# Tuning a nanobody against a DUF86 domain-containing protein

Our target was a DUF86 domain-containing protein, possibly just one domain of it. The site was a mostly helical surface with an adjoining loop, where hydrophobic side chains lay among charged ones.

Target sequence: MSKKGREITDYLNDILGSINDVKEFVSGMTYDAFAADKKTVNAVIRSLEVLGEATKHVPASFRNRHPNIPWNKMAGMRDVLIHDYMGVDLKTVWKVAQERLPEIKPLVEGVVSEKGNE

Starting nanobody, 123 residues: QVQLVESGGGLVQAGGSLRLSCAASESISSFNVMGWFRQAPGPEREFVATIVWSDGRTYYRNSVKGRFTISRDNAKNTVYLQMNNMKPEDTAVYYCAADDPSDESFYPGFDYWGQGTQVTVSS

Co-folded model of the target and the binder:
């Protein structure tokens, strides 16, 4: 039986790609412009879903070797930000896009460059 | 509220050394990760080093491996960054940061930041 062809680095690159997409989607916007732009809001939300799903595919053994990366918060972030009944917490989505994703990006990049050898 | 205070920045010649300190205003034994970031002129802040508080594991940006060492002193609630063989490209404002383990902060990233300390490496 052959396994899926996806490697850990593929999931890590999906995480980085999602972070980069969010940065591009909100580039040059103010919060008010972002909050009024349903297409951009939905694109950001979709990117956060991809990030969370890719994070869940990173094996627990790998995550345990890199506890400096906030794996649990990355995997669960979408559920905190998006309330089926109450809608989307747009101010917090904005904070995540502008501040929190840039903080974790270099941590994930460091792991990709190490290729899991360290 | 936890406050982080950096010290030890300044001017140093290329090839020289500096040691940065980051003191926390209260016990940080419950924090998960602490680290150092730096910002040169330009828009992006870059990761330098992190330390896992519970077990002391360390992680470094590739360009500083072998030159910089992050360490902790649990008794003093302090994190250090020893910077050796410094280069002009290390010139930046260095920030200490800490990950808040609070359930109220389910977002990734660092919740506490210091004010920054300037490090300048002259050639």
């Amino acid at each position: 039986m052959s396994k899926k062809g996806r490697e850990i680095t593929d999931y890590l690159n999906d995480i980085l790609g999602s972070i980069n997409d969010v940065k591009e989607f909100v580039s040059g916007m103010t919060y008010d412009a972002f909050a009024a732009d349903k297409k951009t809001v939905n694109a950001v939300i979709r990117s956060l879903e991809v990030l969370g799903e890719a994070t869940k595919h990173v094996p627990a053994s790998f995550r345990n070797r890199h506890p400096n990366i906030p794996w649990n918060k990355m995997a669960g972030m979408r559920d905190v930000l998006i309330h089926d009944y109450m809608g989307v917490d747009l101010k917090t989505v904005w904070k995540v896009a502008q501040e929190r994703l840039p903080e974790i990006k270099p941590l994930v990049e460091g792991v990709v460059s190490e290729k899991g050898n360290e | 509220q936890v406050q982080l205070v950096e010290s030890g920045g300044g001017l140093v010649q290329a090839g020289g050394s500096l040691r940065l300190s980051c003191a926390a205003s209260e016990s940080i034994s419950s924090f998960n990760v602490m680290g150092w970031f730096r910002q040169a002129p330009g828009p992006e802040r870059e990761f330098v080093a992190t330390i896992v508080w519970s077990d002391g594991r360390t992680y470094y940006r590739n360009s500083v491996k072998g030159r910089f060492t992050i360490s902790r002193d649990n008794a003093k609630n302090t994190v250090y960054l020893q910077m050796n063989n410094m280069k002009p490209e290390d010139t930046a404002v260095y920030y200490c940061a800490a990950d808040d383990p609070s359930d109220e902060s389910f977002y990734p990233g660092f919740d506490y930041w210091g004010q920054g300390t300037q490090v300048t490496v002259s050639s």

Every structure and outcome here was computed, and none was measured. Residues are numbered sequentially along each chain, without an antibody numbering scheme. A script chose the mutations, and each mutant was built on and compared with the best design so far, the current lead.

## 1. Val33 to Leu

We began in the nanobody's CDR1, where Val33 rested against the target's loop residue Asn68. In the prediction, Val33 to Leu appeared highly detrimental to binding. No reliable complex emerged, perhaps because the longer side chain crowded the loop.

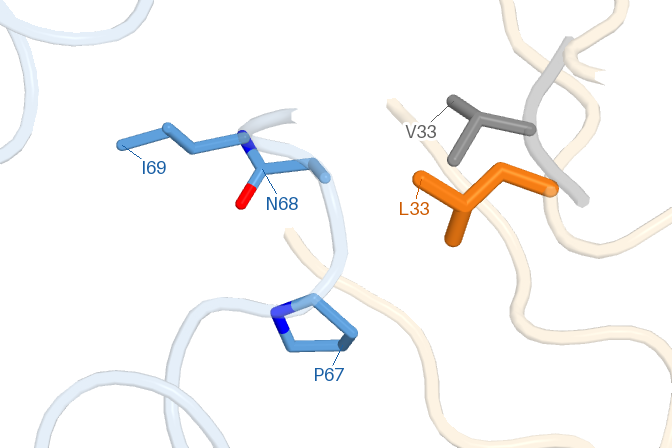
Val33 to Leu is shown near target Pro67, Asn68 and Ile69, with the old side chain gray, the new one orange and target residues blue. The close-ups each come from a single predicted structure, whose polar contacts are dashed; the description keeps to bonds found in a majority of the models.

## 2. Tyr107 to Arg and Gly109 to Glu

In CDR3, Tyr107 lay against target Val80, Leu81, Thr92 and Val96, while Gly109 grazed Pro70, Arg100, Glu103 and Ile104. With both mutations, the binder was predicted to hold the target far less firmly. Its placement became uncertain. Charge on a largely hydrophobic patch could have been responsible, as could crowding at position 109.

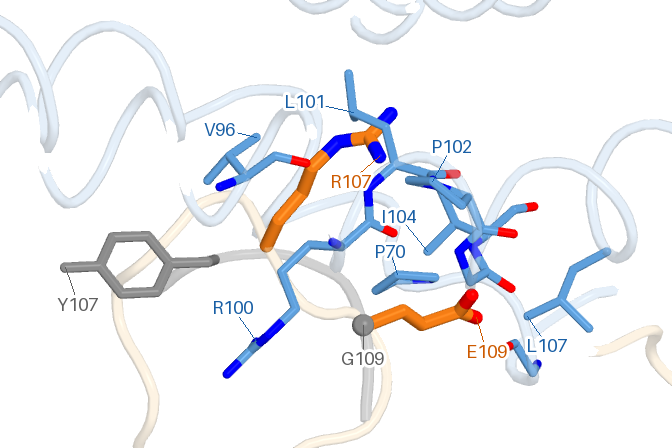
Tyr107 to Arg and Gly109 to Glu are laid onto the earlier pose, near target Pro70, Val96, Arg100, Glu103 and Ile104.

## 3. Phe110 to Leu

Phe110, also in CDR3, touched the target's Leu107 and hydrogen-bonded through its backbone to Glu103. For the leucine mutant, the computed strength of binding shrank sharply. The model found no convincing arrangement, suggesting that hydrophobicity alone could not replace the broad, flat ring.

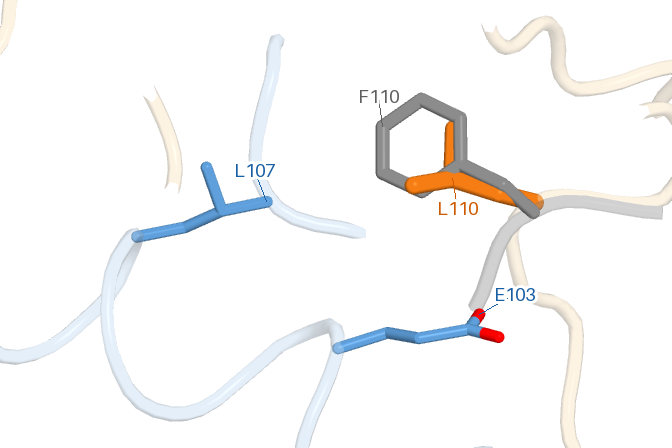
Phe110 to Leu is laid onto the earlier pose beside target Glu103 and Leu107.

## 4. Asp111 to Tyr

Next door, Asp111 formed a salt bridge with target Arg100. Asp111 to Tyr appeared very damaging to predicted binding. The mutant had no dependable pose, plausibly because a bulky, neutral tyrosine could not supply the arginine's countercharge.

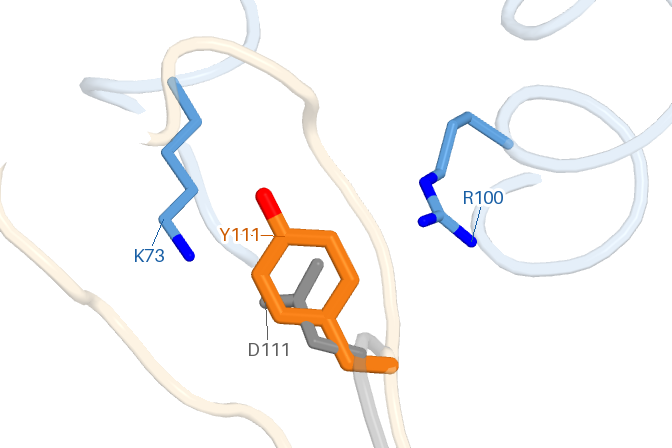
Asp111 to Tyr is shown with target Lys73 and Arg100.

## 5. Pro108 to Trp

CDR3's Pro108 nestled among target Pro70, Lys73, Met74, Met77 and Ile104, its backbone hydrogen-bonded to Arg100. With tryptophan there, the modelled binder held the target much less firmly. It could not be docked with confidence. Tryptophan probably overfilled the hollow and gave up proline's restraint on the backbone.

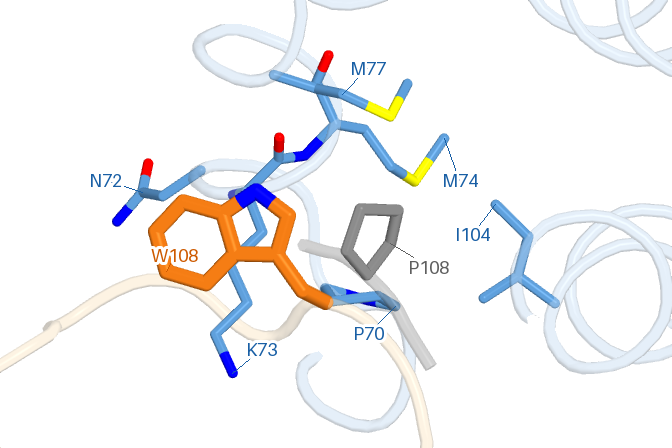
Pro108 to Trp is laid onto the earlier pose among target Pro70, Lys73, Met74, Met77 and Ile104.

## 6. Tyr59 to Gly and Tyr107 to Arg

Tyr59, in CDR2, covered target His66, Pro67 and Asn68 and hydrogen-bonded to the backbone of Arg65. Tyr107 still occupied the patch around target Val80 and Val96. For this double mutant, the expected strength of binding fell steeply. No trustworthy pose remained. Arginine at 107 had now featured in two large losses, but never alone, and removing the side chain at 59 may also have mattered.

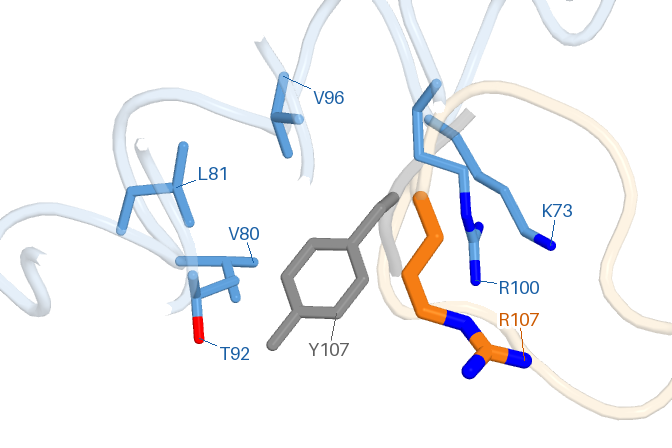
Tyr107 to Arg is laid onto the earlier pose near target Val80, Leu81, Thr92, Val96 and Arg100.

## 7. Tyr59 to Leu

Here the only residue changed was Tyr59, which met the target from Arg65 through Asn68. Tyr59 to Leu appeared beneficial to predicted binding, and this mutant became the current lead.

The leucine kept contact with Asn68 and reached the target's Leu107 and Gly110. Tyrosine's hydrogen bond was gone, but the binder's Arg57 now bonded to the Arg65 backbone. A compact hydrophobic side chain may have fitted better between loop and helix.

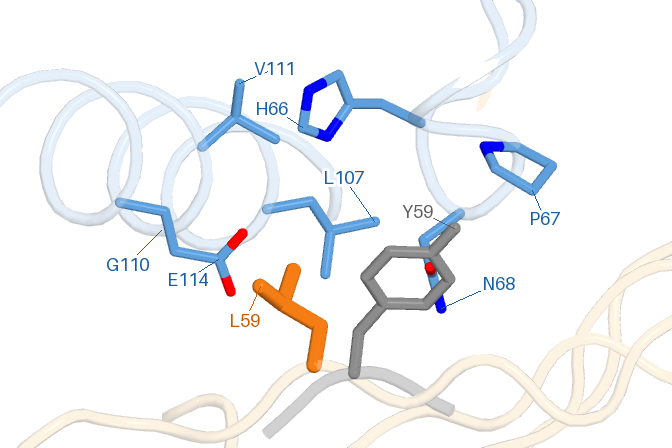
Tyr59 to Leu is shown with target His66, Pro67, Asn68, Leu107 and Gly110.

## 8. Phe110 to Glu

We returned to Phe110, which sat by target Leu107 with its backbone bonded to Glu103. With glutamate in its place, the binder was predicted to grip far less firmly. The pose was unresolved. The mutation removed the ring and brought a negative charge near Glu103, and both were likely unwelcome.

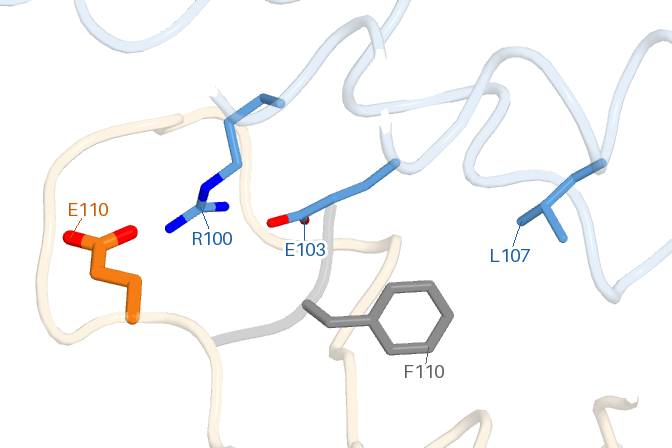
Phe110 to Glu is laid onto the earlier pose near target Arg100, Glu103 and Leu107.

## 9. Gly109 to Thr

Gly109 only brushed target Pro70, Arg100, Glu103 and Ile104. For the threonine mutant, computed binding weakened drastically. No credible complex formed in the model. Such light contacts explained little, but this spot may have lacked room for a side chain or needed a backbone shape that favors glycine.

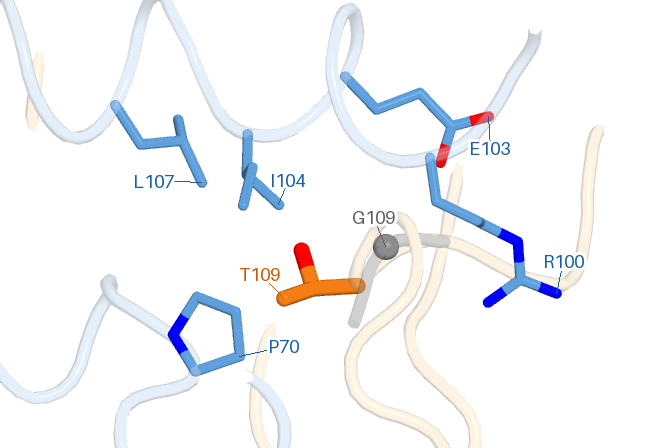
Gly109 to Thr is laid onto the earlier pose near target Pro70, Arg100, Glu103 and Ile104.

## 10. Asp103 to Pro and Ser105 to Asn

In CDR3, Asp103 had no lasting contact with the target, and Ser105 skimmed target Lys73 and Arg100. Together, the mutations appeared favorable for modelled binding, and both were carried into the current lead.

Asn105 made a backbone hydrogen bond to Lys73, while Pro103 still had no steady partner. Proline may have stiffened the loop, or asparagine may have repositioned it. Neither was tested alone.

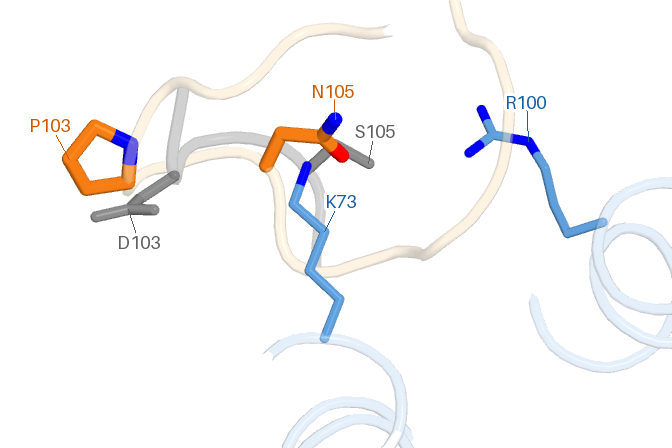
Ser105 to Asn and Asp103 to Pro are shown with target Lys73 and Arg100.

## 11. Tyr107 to Leu

In the current lead, Tyr107 leaned on target Val80, Leu81 and Thr92, and its backbone bonded to Arg100. With leucine there, the binder was predicted to hold the target more firmly, so this mutant took over as the current lead.

The backbone bond survived, and the side chain now met Thr92, Lys95 and Arg100. Lysine and arginine have long hydrocarbon stems, which may have suited leucine's compact shape.

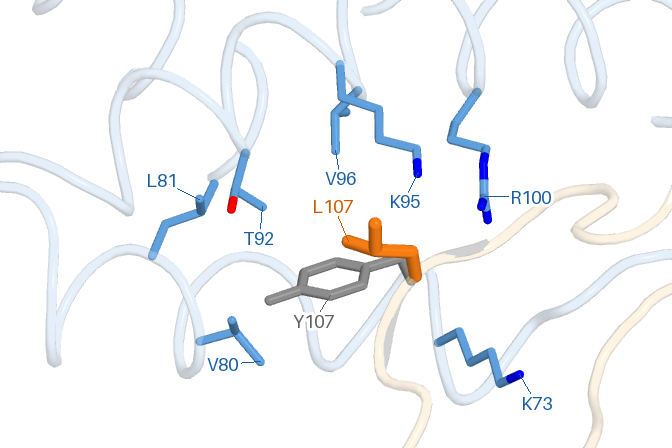
Tyr107 to Leu is shown among target Val80, Leu81, Thr92, Lys95, Val96 and Arg100.

## 12. Asp100 to Glu and Leu107 to Tyr

The binder's Asp100, in CDR3, made a backbone hydrogen bond to target Lys73, and its Leu107 contacted Thr92, Lys95 and Arg100. For the double mutant, the predicted strength of binding shrank greatly.

Both positions kept their backbone bonds, and tyrosine lay against target Met77, Val80, Thr92 and Val96. The binder's Asp99 gained a salt bridge to Lys73, but Asn105 lost its bond to that lysine. The pair may have shifted CDR3 into a poorer fit.

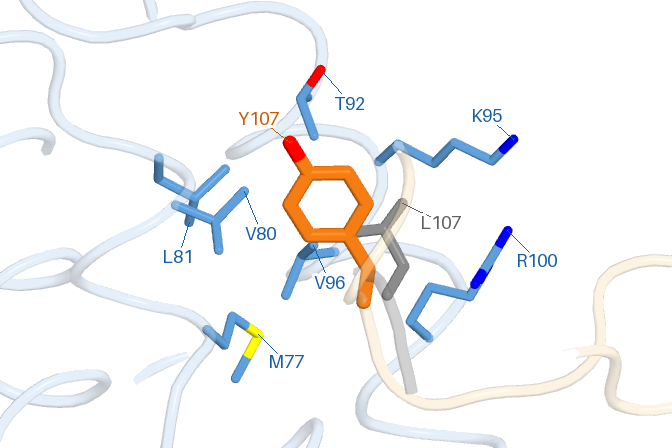
Leu107 to Tyr is shown with target Met77, Val80, Thr92, Lys95, Val96 and Arg100.

## 13. Asp100 to Glu

This mutant changed only Asp100, whose backbone bonded to target Lys73. Asp100 to Glu appeared detrimental to computed binding. The bond persisted, so the contacts did not explain the loss. It was milder than in the previous mutant, suggesting that tyrosine had added to the damage there.

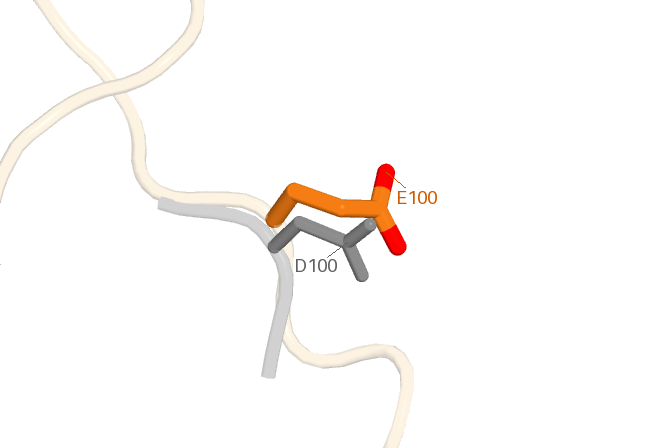
Asp100 to Glu is shown, with no target residue close enough to draw.

## 14. Phe110 to Ile

In the current lead, Phe110 pressed against target Glu103 and Leu107 and kept its backbone bond to Glu103. With isoleucine, the modelled binder held the target far less firmly.

Ile110 retained the Glu103 interactions but lost the target's Leu107, and the binder's Leu59 lost target Gly110. A salt bridge gained between binder Lys65 and target Glu114 did not compensate, nor did contact between binder Leu107 and target Val96. All three replacements at 110 pointed to a need for the ring's shape and reach.

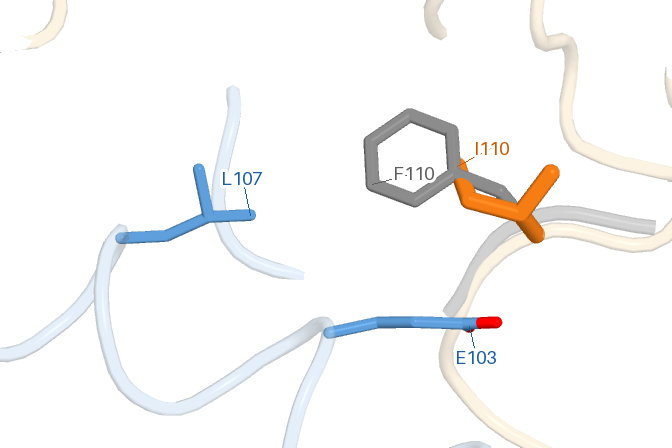
Phe110 to Ile is shown beside target Glu103 and Leu107.

## 15. Asn105 to Tyr and Leu107 to Tyr

Asn105 bonded through its backbone to target Lys73, while the binder's Leu107 touched Thr92 and Lys95 and bonded to Arg100. For the double tyrosine mutant, the expected strength of binding declined.

Tyr105 merely grazed Lys73. Tyr107 met target Met77, Thr92, Val96 and Arg100 without the backbone bond, and Phe110 no longer pressed against Glu103. The added bulk may have displaced the loop, though neither mutation could be singled out.

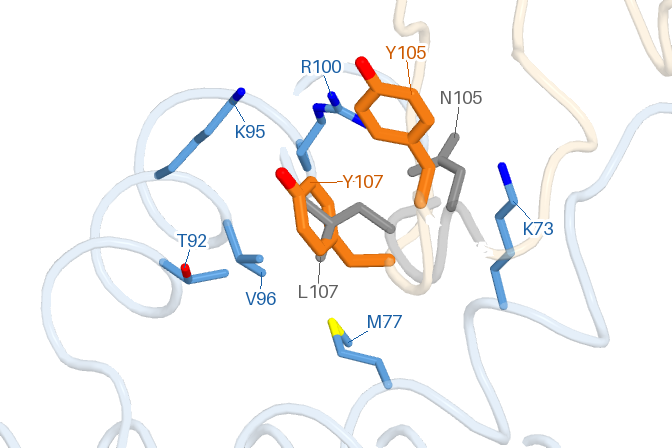
Leu107 to Tyr and Asn105 to Tyr are shown with target Lys73, Met77, Thr92, Lys95, Val96 and Arg100.

## What this target wanted

The best design was mutant 11, carrying Tyr59 to Leu, Asp103 to Pro, Ser105 to Asn and Tyr107 to Leu. Its interface was confidently modelled, and it was predicted to bind far better than the start.

Final sequence: QVQLVESGGGLVQAGGSLRLSCAASESISSFNVMGWFRQAPGPEREFVATIVWSDGRTLYRNSVKGRFTISRDNAKNTVYLQMNNMKPEDTAVYYCAADDPSPENFLPGFDYWGQGTQVTVSS

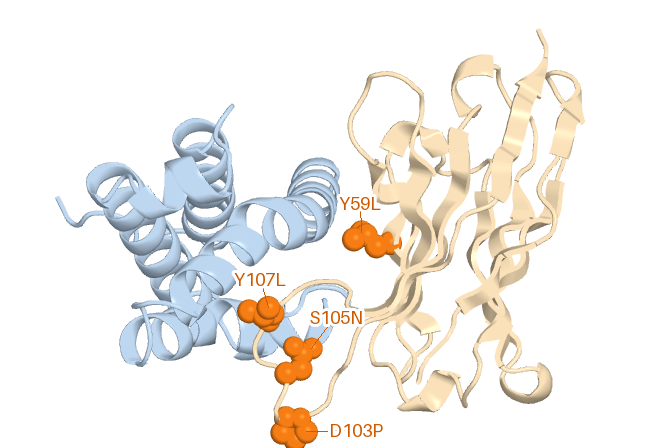
The final complex is shown with the target pale blue, the binder pale orange and the mutated side chains as orange spheres.

CDR3 carried much of the interface. There the predictions favored compact leucine at 107, proline at 108 in the hollow by target Met74 and Met77, and glycine at 109. They also favored phenylalanine at 110 against the target's Leu107, and aspartate at 111 opposite Arg100. Near target Lys73, they preferred aspartate at 100 and the pairing of Pro103 with Asn105.

Beside the target's Asn68, they favored small valine at 33 and leucine at 59. Framework Glu44, Phe47 and Trp113 also made contacts but went untested.

The predictions argued against enlarging positions 33, 100, 108 or 109, giving up the ring at 110, or replacing the acid at 111 with a neutral ring. Less certainly, they disfavored arginine at 107.